User: The target is a bacterial multi-ubiquitin domain-containing protein, possibly just one domain of it, and the binder is an antibody Fv.

Target sequence: MTSRDADKGFDIIVNGTNHSVPNDEVSFDQVVDIAYPSGGRGPLITYTVDFYNGAGRPPEGKLTKDQKAKIKDGTVFNVTRTDRS

Starting heavy and light chains: VH: DVQLQESGPSLVKPSQTLSLTCSVTGDSVSSTYWSWIRKFPGNRLEYMGFVYNSGSAEYNPSLKSRISITRDTSKNQYYLDLNSVTTEDTATYYCANALLRYWGQGTLVTVSA VL: DIVLTQSPATLSVTPGNSVSLSCRASQSIGNSLHWYQQKSHESPRLLIKYASTRMSGIPSRFSGSGSGTDFTLSINSVETEDFGMYFCQQSKTKIQTFGGGTKLEIK

The two are predicted to dock like this:
Amino acid sequence: MTSRDADKGFDIIVNGTNHSVPNDEVSFDQVVDIAYPSGGRGPLITYTVDFYNGAGRPPEGKLTKDQKAKIKDGTVFNVTRTDRS
Amino acid sequence: DVQLQESGPSLVKPSQTLSLTCSVTGDSVSSTYWSWIRKFPGNRLEYMGFVYNSGSAEYNPSLKSRISITRDTSKNQYYLDLNSVTTEDTATYYCANALLRYWGQGTLVTVSA
Amino acid sequence: DIVLTQSPATLSVTPGNSVSLSCRASQSIGNSLHWYQQKSHESPRLLIKYASTRMSGIPSRFSGSGSGTDFTLSINSVETEDFGMYFCQQSKTKIQTFGGGTKLEIK
Repeated sequence: MTSRDADKGFDIIVNGTNHSVPNDEVSFDQVVDIAYPSGGRGPLITYTVDFYNGAGRPPEGKLTKDQKAKIKDGTVFNVTRTDRS
Repeated sequence: DVQLQESGPSLVKPSQTLSLTCSVTGDSVSSTYWSWIRKFPGNRLEYMGFVYNSGSAEYNPSLKSRISITRDTSKNQYYLDLNSVTTEDTATYYCANALLRYWGQGTLVTVSA
Repeated sequence: DIVLTQSPATLSVTPGNSVSLSCRASQSIGNSLHWYQQKSHESPRLLIKYASTRMSGIPSRFSGSGSGTDFTLSINSVETEDFGMYFCQQSKTKIQTFGGGTKLEIK
């Protein structure tokens, strides 16, 4: 059993596109990979993740590298990539 | 529960701007994305665009620069403006949430001289 | 631009019989395909999300299948309340698109 419904994921929105994820929480790295699948990592690359309409408390805020966000259908993530190279 | 309701004129003359309001209850226009969709005579549906929770918007390229989608967080409303309309813009206009799960009732707008 | 082609345009069916509605995408959309029902004078109603996940409250006679470019909505033992328009819709892109629709009508 990997979701609340045998075939149901959680429907989230990342940078304006809709995505289904299997668990009721997402990590910083999962969201970054959804938003920028070829974005890469490095010392000159910074990702900022803001979320809204989450399932936790508070329901909105910033998601930091070591955190996970509780999600529900309609949770929004805005991911910004900054490359200083 | 989220509820959406379209309002605006039912008749617009060619070359004018079609302006519609979506009033949202049960959710905040600043918490998620909000869409406009239209259905032409003959049952063809067209996704027109959406406004981000930040207030910026994305538009269907078929509408080019004729379309503007905006919001007013203090009124909990978002808006459609479609410039330079022709009779081909006659349609039923719907507002809907980002996941297209909650829809307004739709409002028929006729463009006629 | 992702084009969704629905076929047939019209299905005439006697209640109690089963039908299948087709939606084909011009390029792969994974499972980002959704099915809506729209009856006269009503707003679209989401039936199936992500190709095969039936929404809460939708009768079990509705089911969806497919992935990539070829998708099917099946209705087992059509009931009189099922008549109306059916649309597929893709959410792979920011500007989503709908198929042309299939009209399900009584034979």

Where does the antibody sit?

Model: It covers several strands and their adjoining loops. All structures and binding effects here come from computer modelling rather than measurement. Numbering runs sequentially along each chain, without an antibody scheme.

Heavy Y33 lies against target I13, G16 and V76, while light Y50 rests on target D11 and S20. The target's acidic D11 and D73 form salt bridges with light K49, and D73 also pairs with heavy R101. Each round starts from the baseline, the best design so far.

User: Is heavy F50→S a gain or a loss for binding?

Model: A predicted loss, so F50 stays. Its ring, in CDR-H2, lies on target G16, whereas the serine variant cannot be placed confidently. Glycine leaves its backbone exposed to a flat ring, and serine is probably too small to cover it.

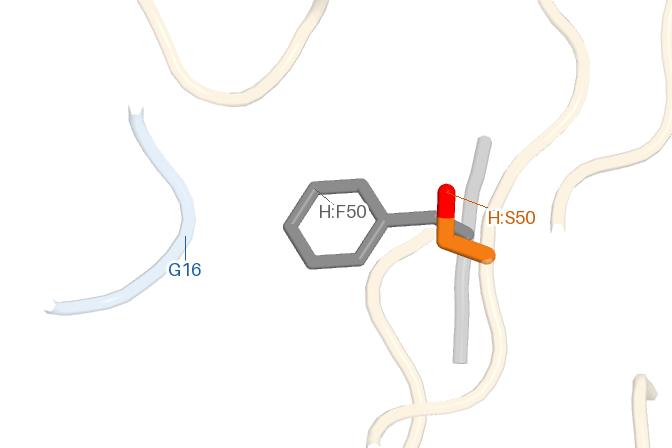
Heavy F50→S beside target G16, with the old side chain gray, the new one orange and the target's residues blue. Throughout, dashed lines are the polar contacts of just the one model drawn; the text follows the consensus of the predictions, so the two can differ.

User: Are heavy S31→K, heavy Y52→R and light M55→L together an improvement or a regression?

Model: A computed improvement, and they enter the baseline. In CDR-H1, heavy S31 only grazes the target, while the longer lysine rests against target N53. Heavy R52 gives up the tyrosine's faint contact with target N15 and G16, and light L55 newly brushes target D7.

Elsewhere, the heavy A98 backbone gains a hydrogen bond to target N18, and light K49 a salt bridge to target D7. Some packing is lost, as is the bond from heavy Y33 to target N78. No single replacement can take the credit.

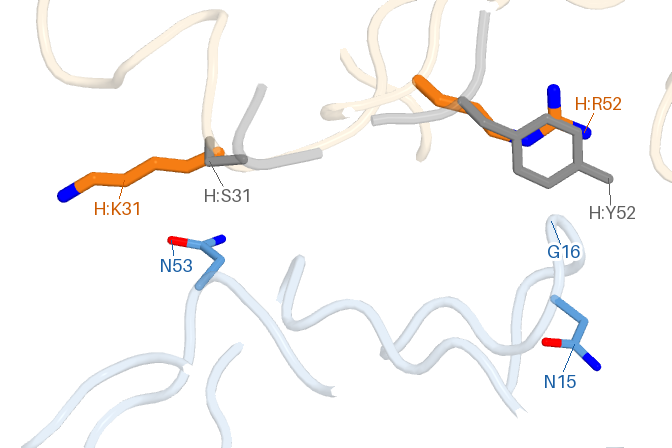
Heavy S31→K and Y52→R with target N15, G16 and N53.

User: Is light K94→L a favourable change?

Model: No, it is predicted to be unfavourable, and K94 stays. This CDR-L3 lysine sits against target G16. Leucine also reaches target T17, and heavy Y33 regains its bond to target N78, so the contacts do not explain the decline.

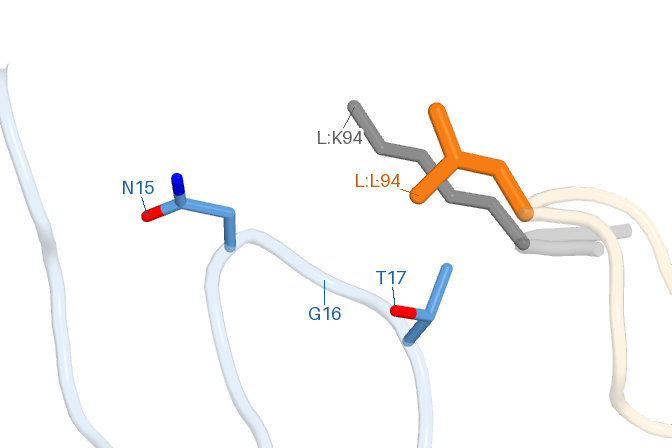
Light K94→L with target N15, G16 and T17.

User: Assess whether heavy T32→I with light S56→D and T93→I damages binding.

Model: It does; modelled binding suffers badly, and the set is dropped. Heavy T32 hydrogen-bonds to the backbone of target G74, while both light residues merely skim the target. The variant has no reliable pose. Isoleucine lacks threonine's hydroxyl, and light D56 might repel target D7, but neither cause is isolated.

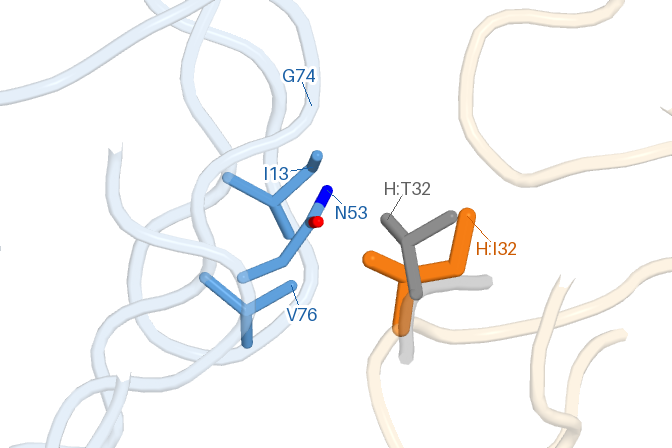
Heavy T32→I with target I13, N53, G74 and V76.

User: Do light K49→E, Y50→V and S91→N add up to a gain or a loss?

Model: A large predicted loss, so the baseline stands. Light K49 pairs with target D7 and D11. Light Y50 hydrogen-bonds to the backbone of target N18 and H19 and lies against H19 and S20, while light S91 just grazes N18. No convincing placement emerges for the variant. Plausibly, glutamate repels the aspartates and valine cannot match the tyrosine's reach.

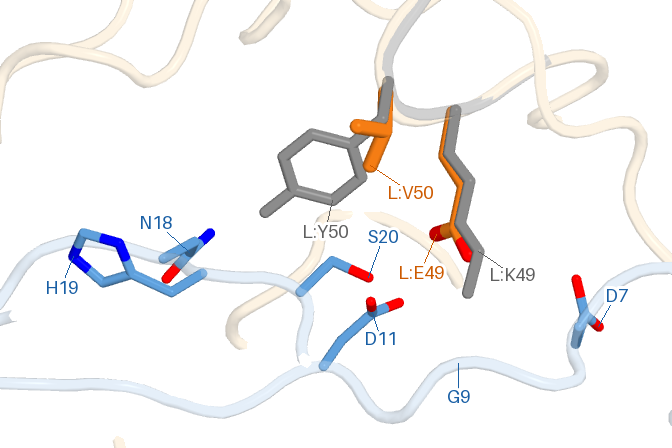
Light Y50→V and K49→E, overlaid on the earlier design's pose, with target D7, G9, D11, N18, H19 and S20.

User: Are light Y50→T, L55→Y and Q96→Y an improvement or a regression over the baseline?

Model: A steep computed regression, and none is kept. Light Y50 loses the ring and hydroxyl that reach target N18 through S20, while bulky rings replace residues in faint contact with target D7 and N18. Lost contact or crowding could be responsible, but there is no dependable pose to judge from.

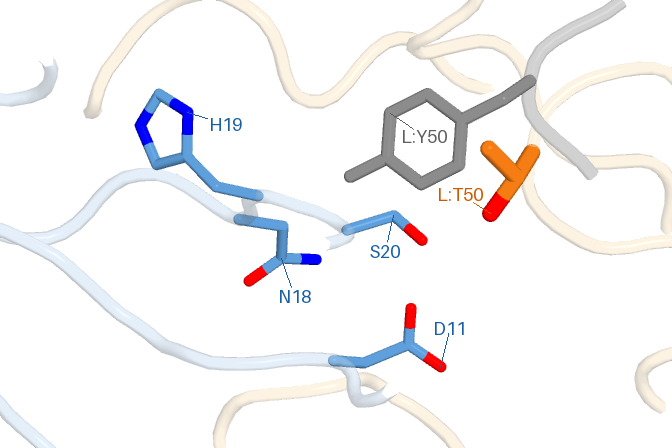
Light Y50→T with target D11, N18, H19 and S20.

User: Is heavy A98→E with light L55→Y and S56→L favourable?

Model: No, the prediction is unfavourable, and the baseline holds. In CDR-H3, heavy E98 keeps the backbone bond to target N18 and adds packing against I13. Both light positions lose their slight contact with the target's N-terminal stretch. An extra negative charge near an acidic surface may hurt, though this round cannot separate the effects.

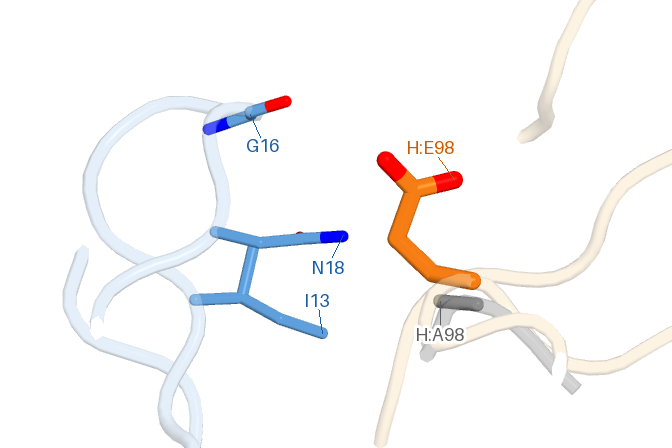
Heavy A98→E with target I13, G16 and N18.

User: Does heavy F50→Q with heavy N53→W and light Y50→L damage binding?

Model: It does; predicted binding falls sharply, so all are discarded. The two heavy residues touch the target only lightly in this baseline, whereas light Y50 supplies packing and hydrogen bonds. The variant's placement is uncertain. Leucine cannot make those side-chain bonds, and tryptophan may be too large beside target Y52 and V76.

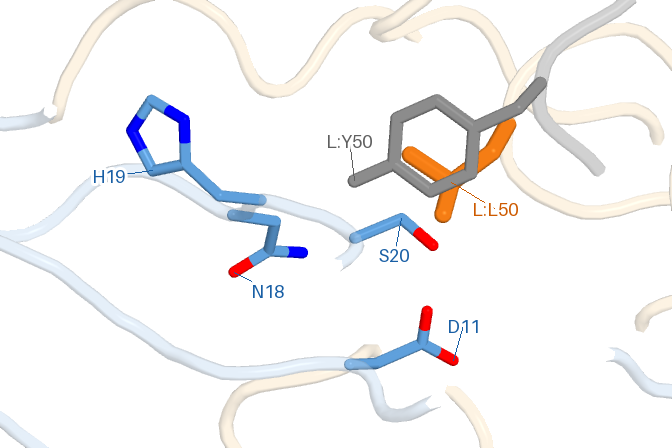
Light Y50→L with target D11, N18, H19 and S20.

User: Is light K92→N a gain or a loss?

Model: A predicted gain, making it the new baseline. Lysine and asparagine alike only brush target T17 from CDR-L3. Elsewhere, light T53 settles against target D7, but the local contacts offer no clear explanation.

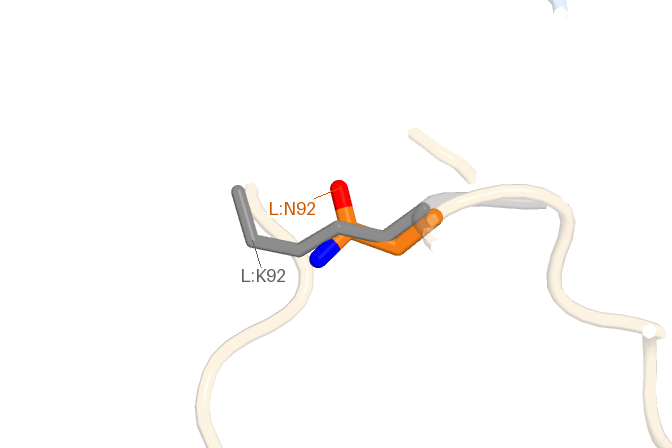
Light K92→N, with no target residue near enough to be drawn.

User: Do light T53→I, L55→I and S91→D bring an improvement or a regression?

Model: A large modelled regression, and they are not carried forward. Light position 53 trades its packing on target D7 for a glancing contact with S3, and light I55 no longer brushes target A6. Light D91 gains packing and a hydrogen bond with target N18, and the light S52 backbone bonds to target S3. The lost packing, or the cost of partly burying aspartate, may outweigh those additions.

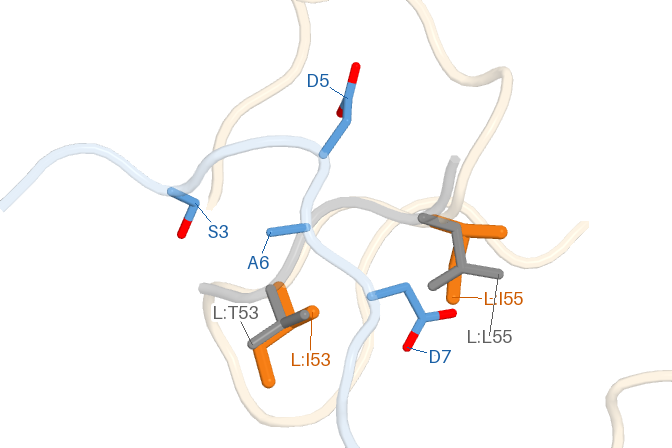
Light T53→I and L55→I with target S3, D5, A6 and D7.

User: Are heavy N53→S, heavy Y102→F and light R54→K favourable together?

Model: No, they are predicted to be strongly unfavourable, leaving the baseline unchanged. Light R54 makes a backbone-to-backbone hydrogen bond with target A6, which lysine hardly reaches, and light T53 comes off target D7. Heavy S53 still grazes target Y52 but no longer V76, and heavy position 102 has no lasting contact either way. A shift in CDR-L2 is one possible cause.

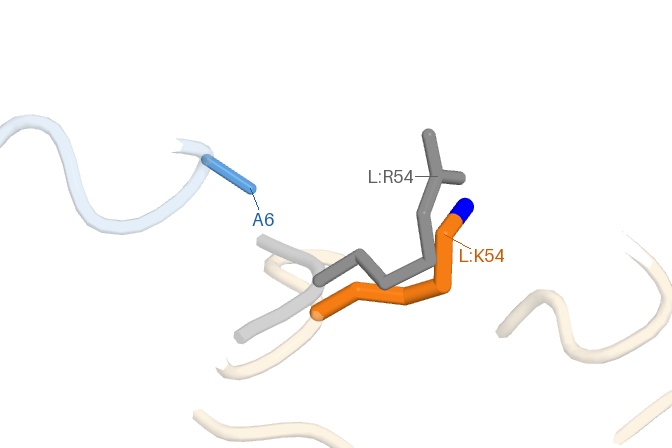
Light R54→K with target A6.

User: Assess whether heavy Y33→E with light G30→S and N92→L damages binding.

Model: It doesn't; predicted binding improves, and this becomes the baseline. Heavy E33 keeps the tyrosine's contact with target I13 but gives up G16 and V76. Light position 30 stays off the target, and light L92 still just brushes target T17.

Around them, heavy F50 settles onto target G16 as light K94 leaves it, heavy N53 hydrogen-bonds to target N78, and the light S52 backbone bonds to target S3. Removing the large ring may let neighbouring residues seat better, but the gain belongs to the whole set.

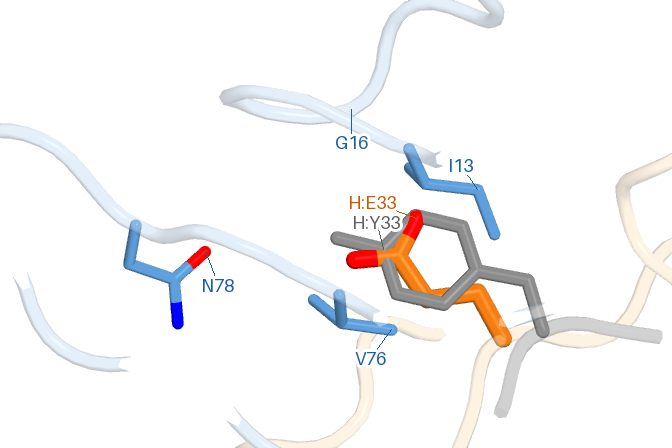
Heavy Y33→E with target I13, G16, V76 and N78.

User: Is light Y50→T on its own a gain or a loss?

Model: A computed loss, so the tyrosine stays. Its ring covers target H19 and S20, whereas threonine scarcely reaches S20. The backbone bonds from light S52 and G64 to target S3 also disappear. The ring probably helps position this side of the antibody, consistent with the declines in the earlier rounds that replace it.

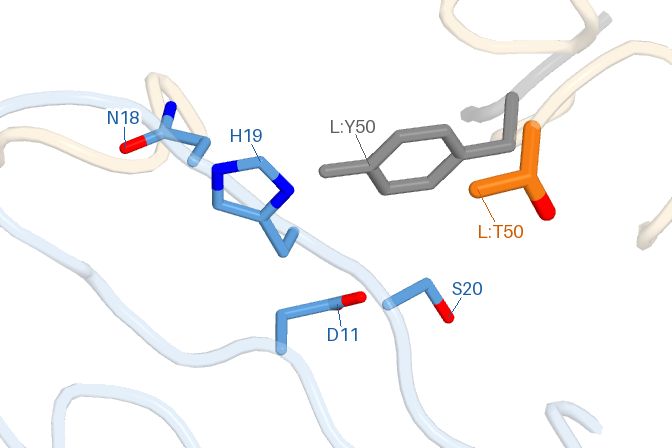
Light Y50→T with target D11, N18, H19 and S20.

User: Are heavy N53→S, A98→L and L99→I an improvement or a regression?

Model: A severe predicted regression, so the baseline remains. Heavy S53 preserves the contacts with target Y52 and N78, and heavy L98 keeps the backbone bond to target N18. Both new CDR-H3 residues reach target I13, but heavy I99 loses target D73, and the light chain's backbone bonds to target S3 vanish. Extra bulk and altered branching might tilt the antibody, although the contacts do not clearly account for so large a drop.

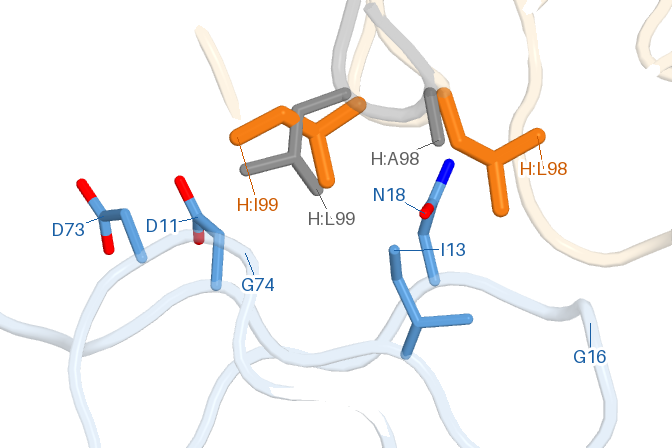
Heavy L99→I and A98→L with target D11, I13, G16, N18, D73 and G74.

User: Is light K49→F favourable?

Model: No, it is predicted to be highly unfavourable, and K49 stays. This framework lysine lies against target D11 and forms a salt bridge with it, while the phenylalanine variant finds no trustworthy pose. Together with the round containing glutamate here, this suggests the position needs its positive charge.

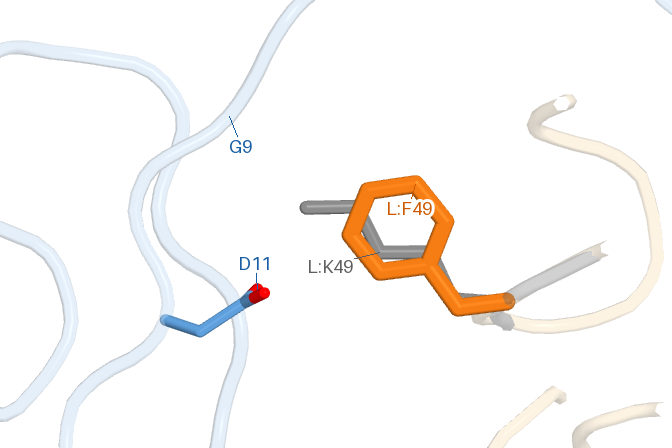
Light K49→F, overlaid on the earlier design's pose, with target G9 and D11.

User: Which design is best overall?

Model: The one carrying heavy S31→K, Y33→E and Y52→R with light G30→S, M55→L and K92→L, the last by way of asparagine. Its predicted binding is far better than the starting design's, and its interface is modelled with confidence.

Final sequences: VH: DVQLQESGPSLVKPSQTLSLTCSVTGDSVSKTEWSWIRKFPGNRLEYMGFVRNSGSAEYNPSLKSRISITRDTSKNQYYLDLNSVTTEDTATYYCANALLRYWGQGTLVTVSA VL: DIVLTQSPATLSVTPGNSVSLSCRASQSISNSLHWYQQKSHESPRLLIKYASTRLSGIPSRFSGSGSGTDFTLSINSVETEDFGMYFCQQSLTKIQTFGGGTKLEIK

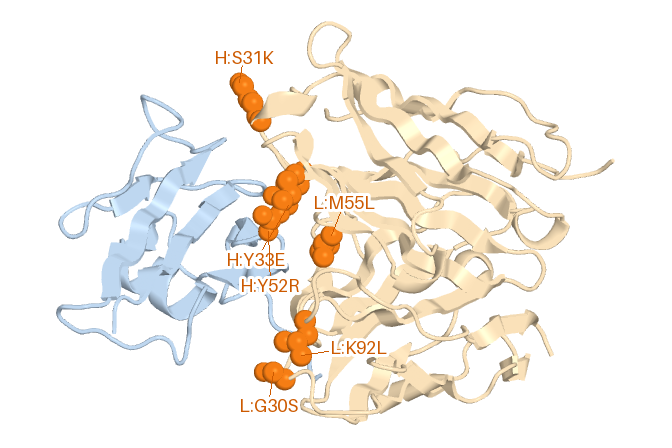
The whole final complex, with the target pale blue, the binder pale orange and side chains that differ from the start as orange spheres.

User: What does this target want from a binder?

Model: The predictions favour positive side chains facing its acidic patch: light K49 at target D11, and heavy R101 at target D11 and D73. They also favour aromatic rings at light Y50, over target H19 and S20, and heavy F50, over target G16. Single replacements support the lysine and both rings.

Less directly, they favour small polar residues at heavy T32 and N53, bonding to target G74 and N78, and a compact heavy A98 beside heavy L99 at target N18. Heavy K31, E33 and R52 suit the modelled interface, though each arrives with other changes.

The changes to avoid are removing the charge at light 49, shrinking either ring and putting leucine at light 94. Added hydrophobic contact alone does not reliably improve predicted binding.